# Substitutions in a minibinder against a Streptomyces DsbA family protein

The target is a DsbA family protein from Streptomyces.

Target sequence: MSDSSAAPVVLDVWCELQCTDCRTALSDLRALRARFGDRLEFRLRHFPLEKHKHAFAAAQAAEEALAQGRGWEYVEAVLTRVEELDREGEPFLVRVARELGLDAEEFDTALIDGRHILIVDADQAEGKAIGVSGTPTYVIGGERLDGGRSQEGLRERVEEITGRLLAG

Starting binder sequence: MTLYTLFRRAKSQEEAIAALEEKERTSEGRRRKKAAALREYLEATPDDEDPAVVKAEVIRILNQ

All structures and changes in binding described here are computed predictions, not laboratory measurements.

## 1. Arg8Glu

With Arg8Glu, in binder helix 1, predicted binding is stronger than for the starting design. The arginine forms a salt bridge with target Glu50, rests against Phe56 and hydrogen-bonds to Gln124, whereas the glutamate makes no persistent contact. These contacts do not explain the gain. The variant becomes the incumbent, the design on which further substitutions are made.

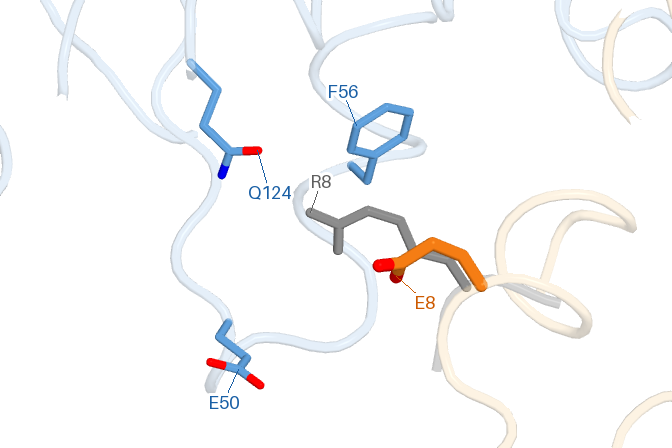
Arg8Glu near target Glu50, Phe56 and Gln124, with the old side chain gray, the new one orange and target residues blue. Each close-up shows one of several predicted models, with close polar atoms joined by dashes; the text goes by what most predictions agree on, which may be fewer bonds.

## 2. Lys34Arg

Lys34Arg, in helix 3, sends computed binding sharply down. The lysine pairs with target Asp113, while the arginine variant has no reliable placement on the target. Charge is conserved, so the bulkier guanidinium group may fit poorly here.

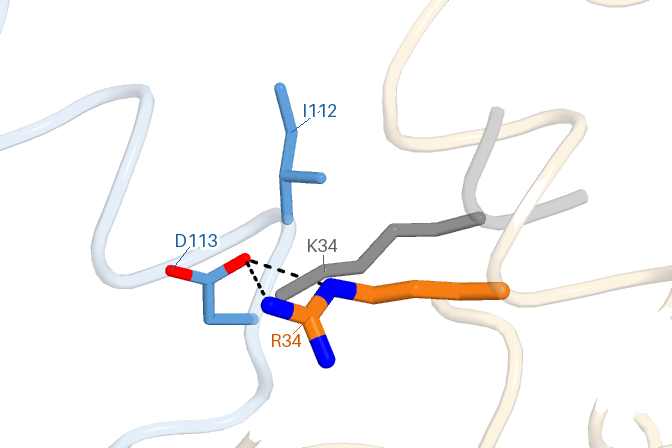
Lys34Arg beside target Ile112 and Asp113.

## 3. Met1Phe + Asn63Trp

Met1Phe + Asn63Trp improves the modelled interface. At the binder's N-terminus, methionine only grazes target His54 and Glu90, whereas phenylalanine lies against Lys53 and His54. In helix 4, tryptophan keeps the asparagine's hydrogen bonding to the backbone of target Asp113 and Gly114 and adds packing against Leu118. Both aromatic side chains plausibly bury more surface, but neither can be credited alone. The pair joins Glu8 in the incumbent.

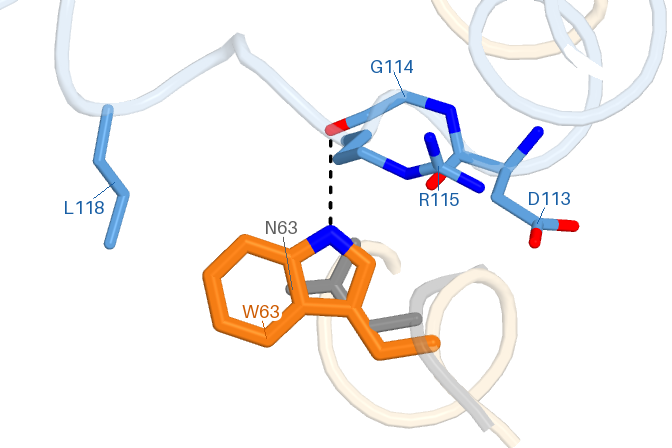
Asn63Trp with target Asp113, Gly114, Arg115 and Leu118.

## 4. Arg31Lys

Arg31Lys, in helix 3, greatly underperforms the incumbent in silico. Arginine forms salt bridges with target Glu90 and Asp108 and leans on Ile112. Lysine retains the Glu90 and Ile112 contacts but loses Asp108, suggesting that its compact amine cannot span the acids as a guanidinium group does.

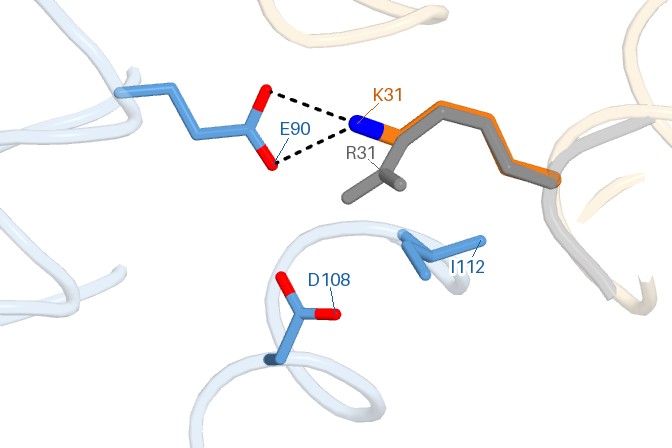
Arg31Lys with target Glu90, Asp108 and Ile112.

## 5. Leu3Lys

Leu3Lys, in helix 1, makes the design far less likely to bind, by the model. The leucine merely brushes target Ile112, yet the variant has no well-defined binding mode. So marginal a contact hardly explains the loss; the leucine may instead support the binder's own fold.

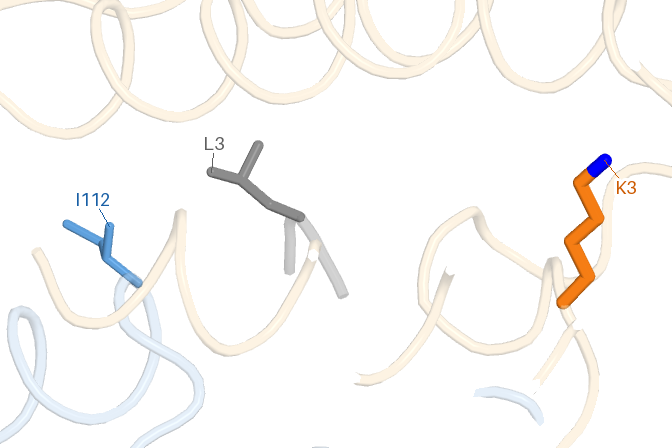
Leu3Lys near target Ile112, overlaid on the earlier design's pose.

## 6. Glu8Asp + Lys55Glu

With Glu8Asp + Lys55Glu, predicted binding is much weaker, and the binder's placement is uncertain. Binder Glu8 has no stable contact to lose, but Lys55, in helix 4, forms a salt bridge with target Asp121. Reversing that charge probably causes repulsion, although the effects of the two substitutions cannot be separated.

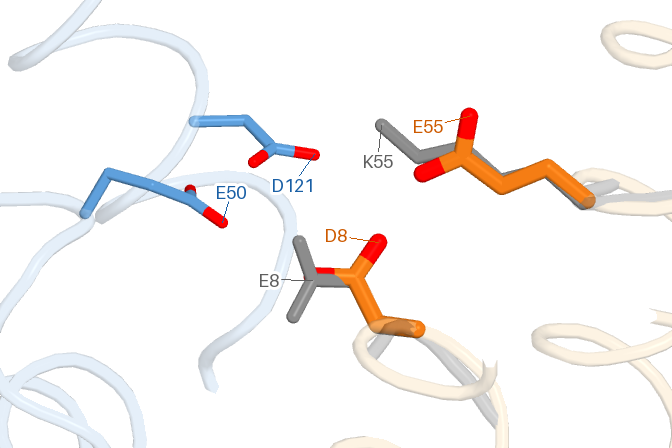
Glu8Asp + Lys55Glu with target Glu50 and Asp121, overlaid on the earlier design's pose.

## 7. Arg31His

With Arg31His, the modelled interface deteriorates severely. No dependable arrangement replaces the arginine's contacts with target Glu90, Asp108 and Ile112. Histidine is shorter and mostly neutral, so it is probably unable to link the acids.

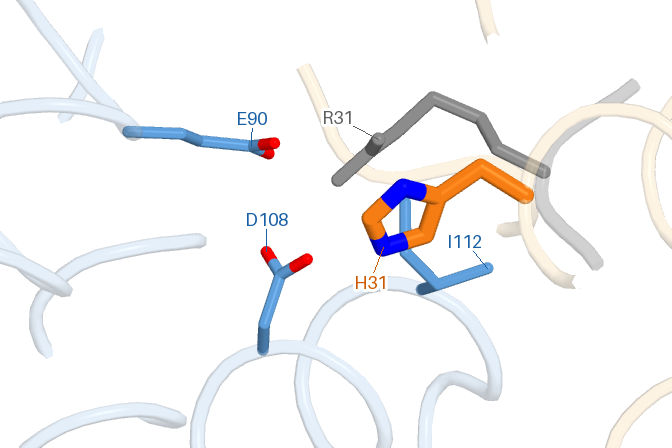
Arg31His with target Glu90, Asp108 and Ile112.

## 8. Tyr4Asp

Tyr4Asp, in helix 1, drives computed binding far down. The tyrosine sits against target Phe56 and Ile117, while the aspartate variant finds no convincing orientation. A small, charged side chain likely cannot replace an aromatic ring on this hydrophobic patch.

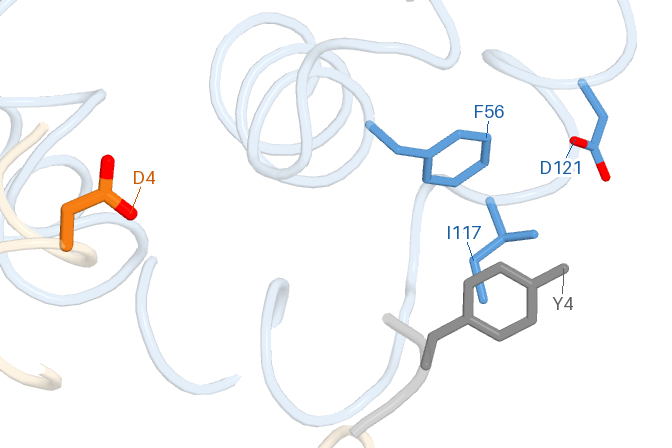
Tyr4Asp with target Phe56, Ile117 and Asp121, overlaid on the earlier design's pose.

## 9. Tyr4Val

Tyr4Val underperforms by a wide margin in silico and leaves the binding geometry unresolved. Valine is nonpolar, so hydrophobicity alone appears insufficient. Covering target Phe56 and Ile117 may require the reach and flat face of the tyrosine ring.

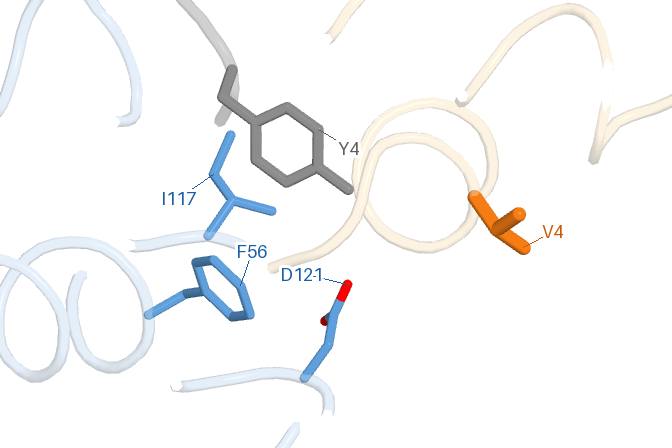
Tyr4Val with target Phe56, Ile117 and Asp121, overlaid on the earlier design's pose.

## 10. Thr5Tyr + Arg31Leu

The Thr5Tyr + Arg31Leu variant is, by the model, much less likely to bind, and it cannot be positioned reliably. Binder Thr5, in helix 1, only skims target Lys53 and Ala57. Leucine cannot reproduce the salt bridges from binder Arg31 to target Glu90 and Asp108, a plausible cause, though the bulky tyrosine may contribute.

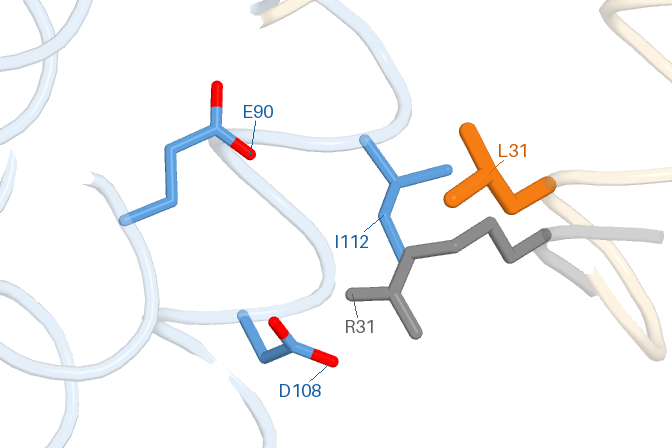
Arg31Leu with target Glu90, Asp108 and Ile112.

## 11. Ile59Trp

Ile59Trp, in helix 4, makes predicted binding far weaker. Isoleucine nestles against target Ile117, whereas the tryptophan variant has no clear docking position. The large indole ring may overfill a close-fitting site.

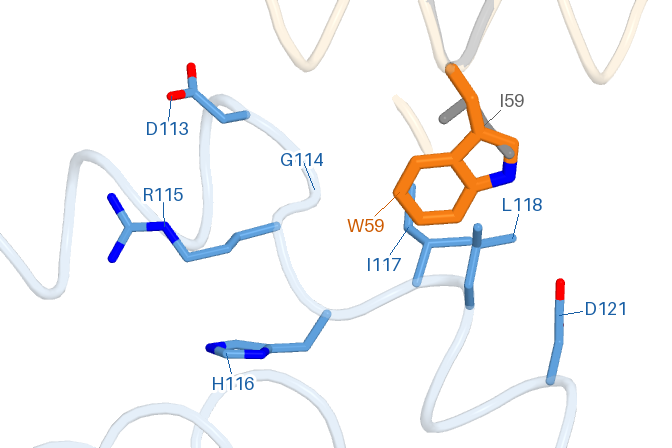
Ile59Trp with target Asp113 through Leu118 and Asp121, overlaid on the earlier design's pose.

## 12. Arg30Lys

With Arg30Lys, in helix 3, computed binding goes down steeply. Lysine preserves the salt bridge to target Asp113 and the packing against Ile112, but loses the arginine's contact with Thr109. Arginine's broader shape may matter, although this modest change only partly explains so large a drop.

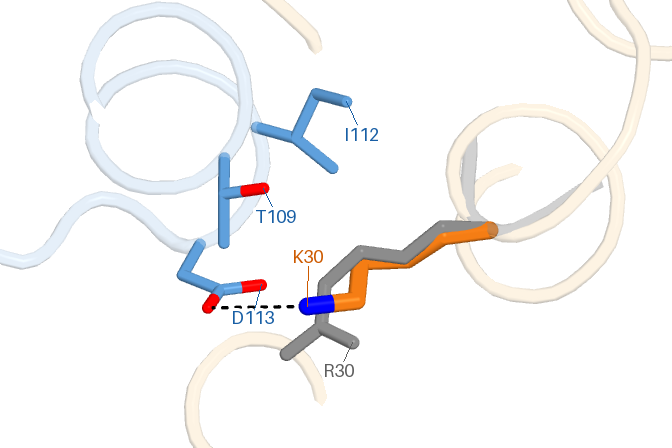
Arg30Lys with target Thr109, Ile112 and Asp113.

## 13. Arg9Tyr + Lys55His

Under Arg9Tyr + Lys55His, the modelled interface deteriorates greatly. In helix 1, tyrosine still rests on target Lys53 but lacks the arginine's hydrogen bond to the backbone of target Glu50. Binder His55 makes no lasting contact in place of the salt bridge to target Asp121, and the unchanged binder Leu62 loses its packing against target Asp113. Either substitution could be responsible.

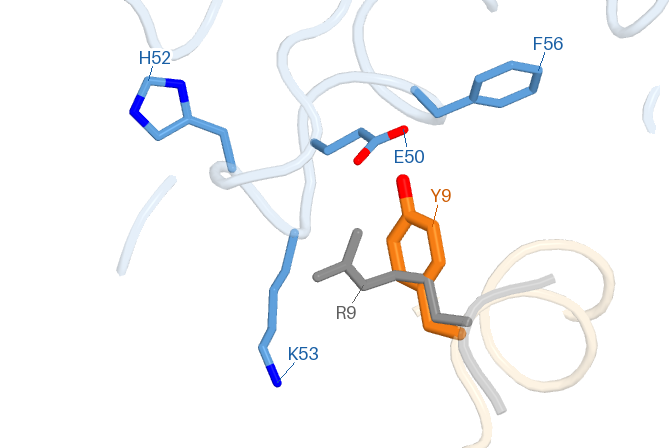
Arg9Tyr with target Glu50, His52, Lys53 and Phe56.

## 14. Leu3Phe + Leu62His

Leu3Phe + Leu62His heavily underperforms in silico, yielding no trustworthy complex. In the incumbent, Leu3 lightly touches target Ile112, and Leu62, in helix 4, lies against target Asp113. Added bulk at position 3 or polarity at position 62 could disturb packing, but neither is tested alone.

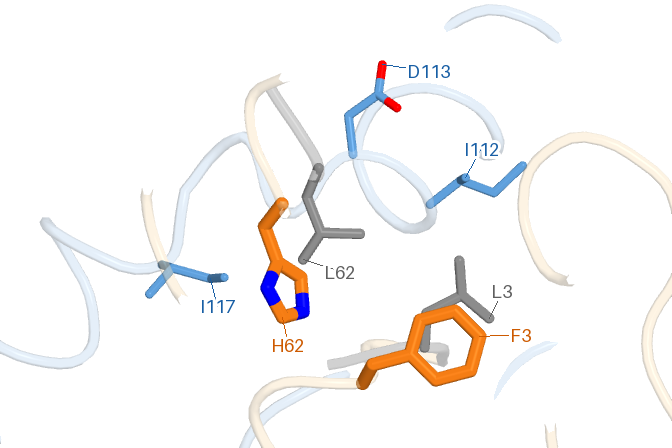
Leu3Phe + Leu62His with target Ile112, Asp113 and Ile117.

## 15. Arg30His

Arg30His leaves predicted binding much weaker and the binder's orientation in doubt. Histidine probably lacks both the charge to pair with target Asp113 and the length to cover Thr109 and Ile112 as arginine does.

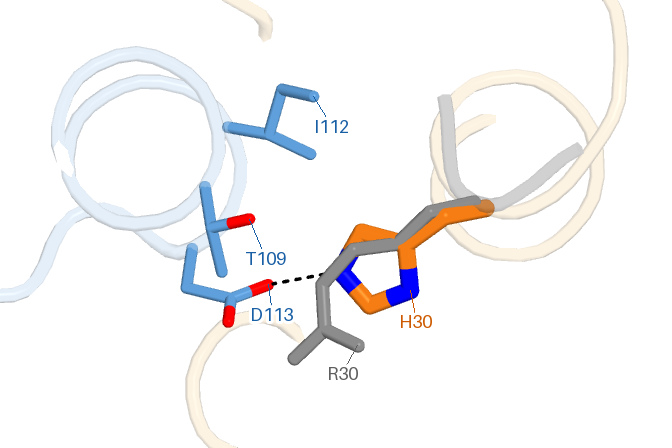
Arg30His with target Thr109, Ile112 and Asp113.

## 16. Glu8Leu + Arg31Glu

With Glu8Leu + Arg31Glu, computed binding goes down. The leucine gains packing against target Phe56. The new glutamate still touches target Ile112 but forfeits the salt bridges to Glu90 and Asp108, which it may repel. Binder Arg30 also loses its packing against target Thr109 and Ile112, as does binder Leu62 against target Asp113. The decline is milder than for the other Arg31 variants; Leu8 might compensate, but its effect is not isolated.

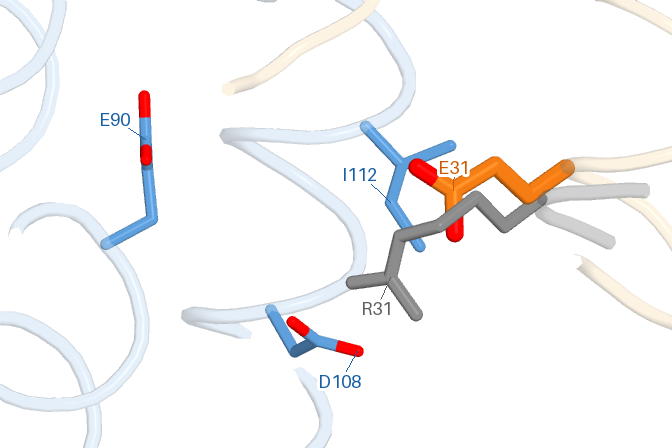
Arg31Glu with target Glu90, Asp108 and Ile112.

## 17. Thr5Asp

Thr5Asp, in helix 1, outperforms the incumbent in silico and is carried forward. Threonine makes only glancing contact with target Lys53 and Ala57, and aspartate just as lightly touches these and Phe56. Attraction to the positive charge of target Lys53 is possible, but no salt bridge appears, and the contacts leave the gain unexplained.

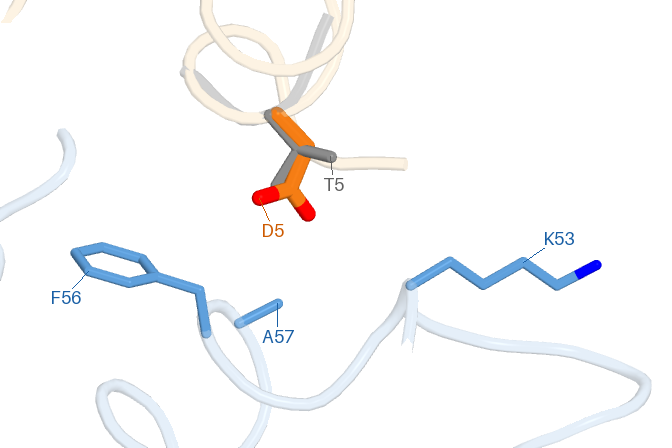
Thr5Asp with target Lys53, Phe56 and Ala57.

## 18. Thr2Ile + Lys34Asp

Thr2Ile + Lys34Asp is far less likely to bind than the new incumbent, by the model, and has no settled position on the target. Binder Thr2, in the N-terminal loop, contacts target Glu90 through packing and a backbone hydrogen bond, while binder Lys34 pairs with target Asp113. Setting an aspartate opposite that acid is probably unfavorable, though the isoleucine may also interfere.

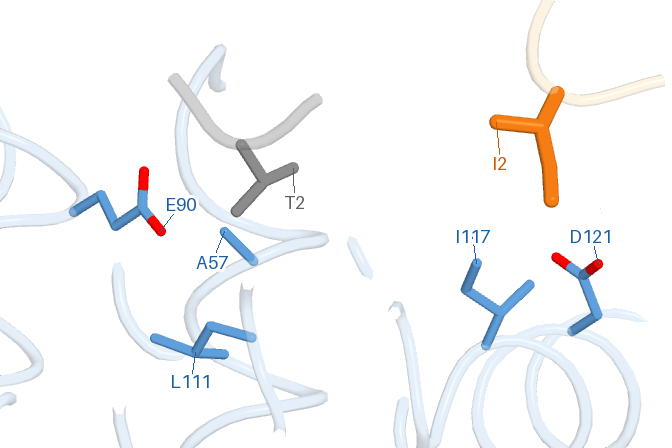
Thr2Ile with target Ala57, Glu90, Leu111, Ile117 and Asp121, overlaid on the earlier design's pose.

## The best design and what the target favors

The best design is variant 17, which carries Met1Phe + Thr5Asp + Arg8Glu + Asn63Trp. Its predicted binding is far stronger than that of the starting design, and its interface is modelled with confidence.

Final binder sequence: FTLYDLFERAKSQEEAIAALEEKERTSEGRRRKKAAALREYLEATPDDEDPAVVKAEVIRILWQ

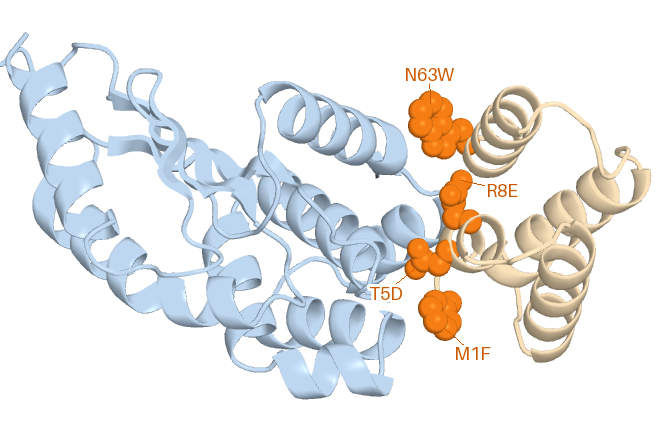
The whole final complex, with the target pale blue, the binder pale orange and side chains that differ from the start as orange spheres.

The predictions favor particular basic side chains opposite the target's acids: binder Arg31 against target Glu90 and Asp108, binder Arg30 and Lys34 against target Asp113, and binder Lys55 against target Asp121. Charge alone appears insufficient, since exchanging arginine and lysine at position 30, 31 or 34 is very costly. The evidence for Lys55 comes only from paired substitutions.

For packing, they favor binder Tyr4 on target Phe56 and Ile117, with the moderately sized binder Ile59 alongside. Aromatic residues at binder positions 1 and 63 are favored as a pair, reaching target Lys53 and His54 at one end and Leu118 at the other. Acidic Asp5 and Glu8 are preferred on the binder despite little direct contact. Binder Thr2, Arg9 and Leu62 also touch the target, but their individual importance is untested.

The predictions argue against removing or reversing the positive charges that face target Glu90, Asp108, Asp113 and Asp121. They also disfavor shrinking binder Tyr4, enlarging Ile59 to tryptophan and replacing Leu3 with lysine.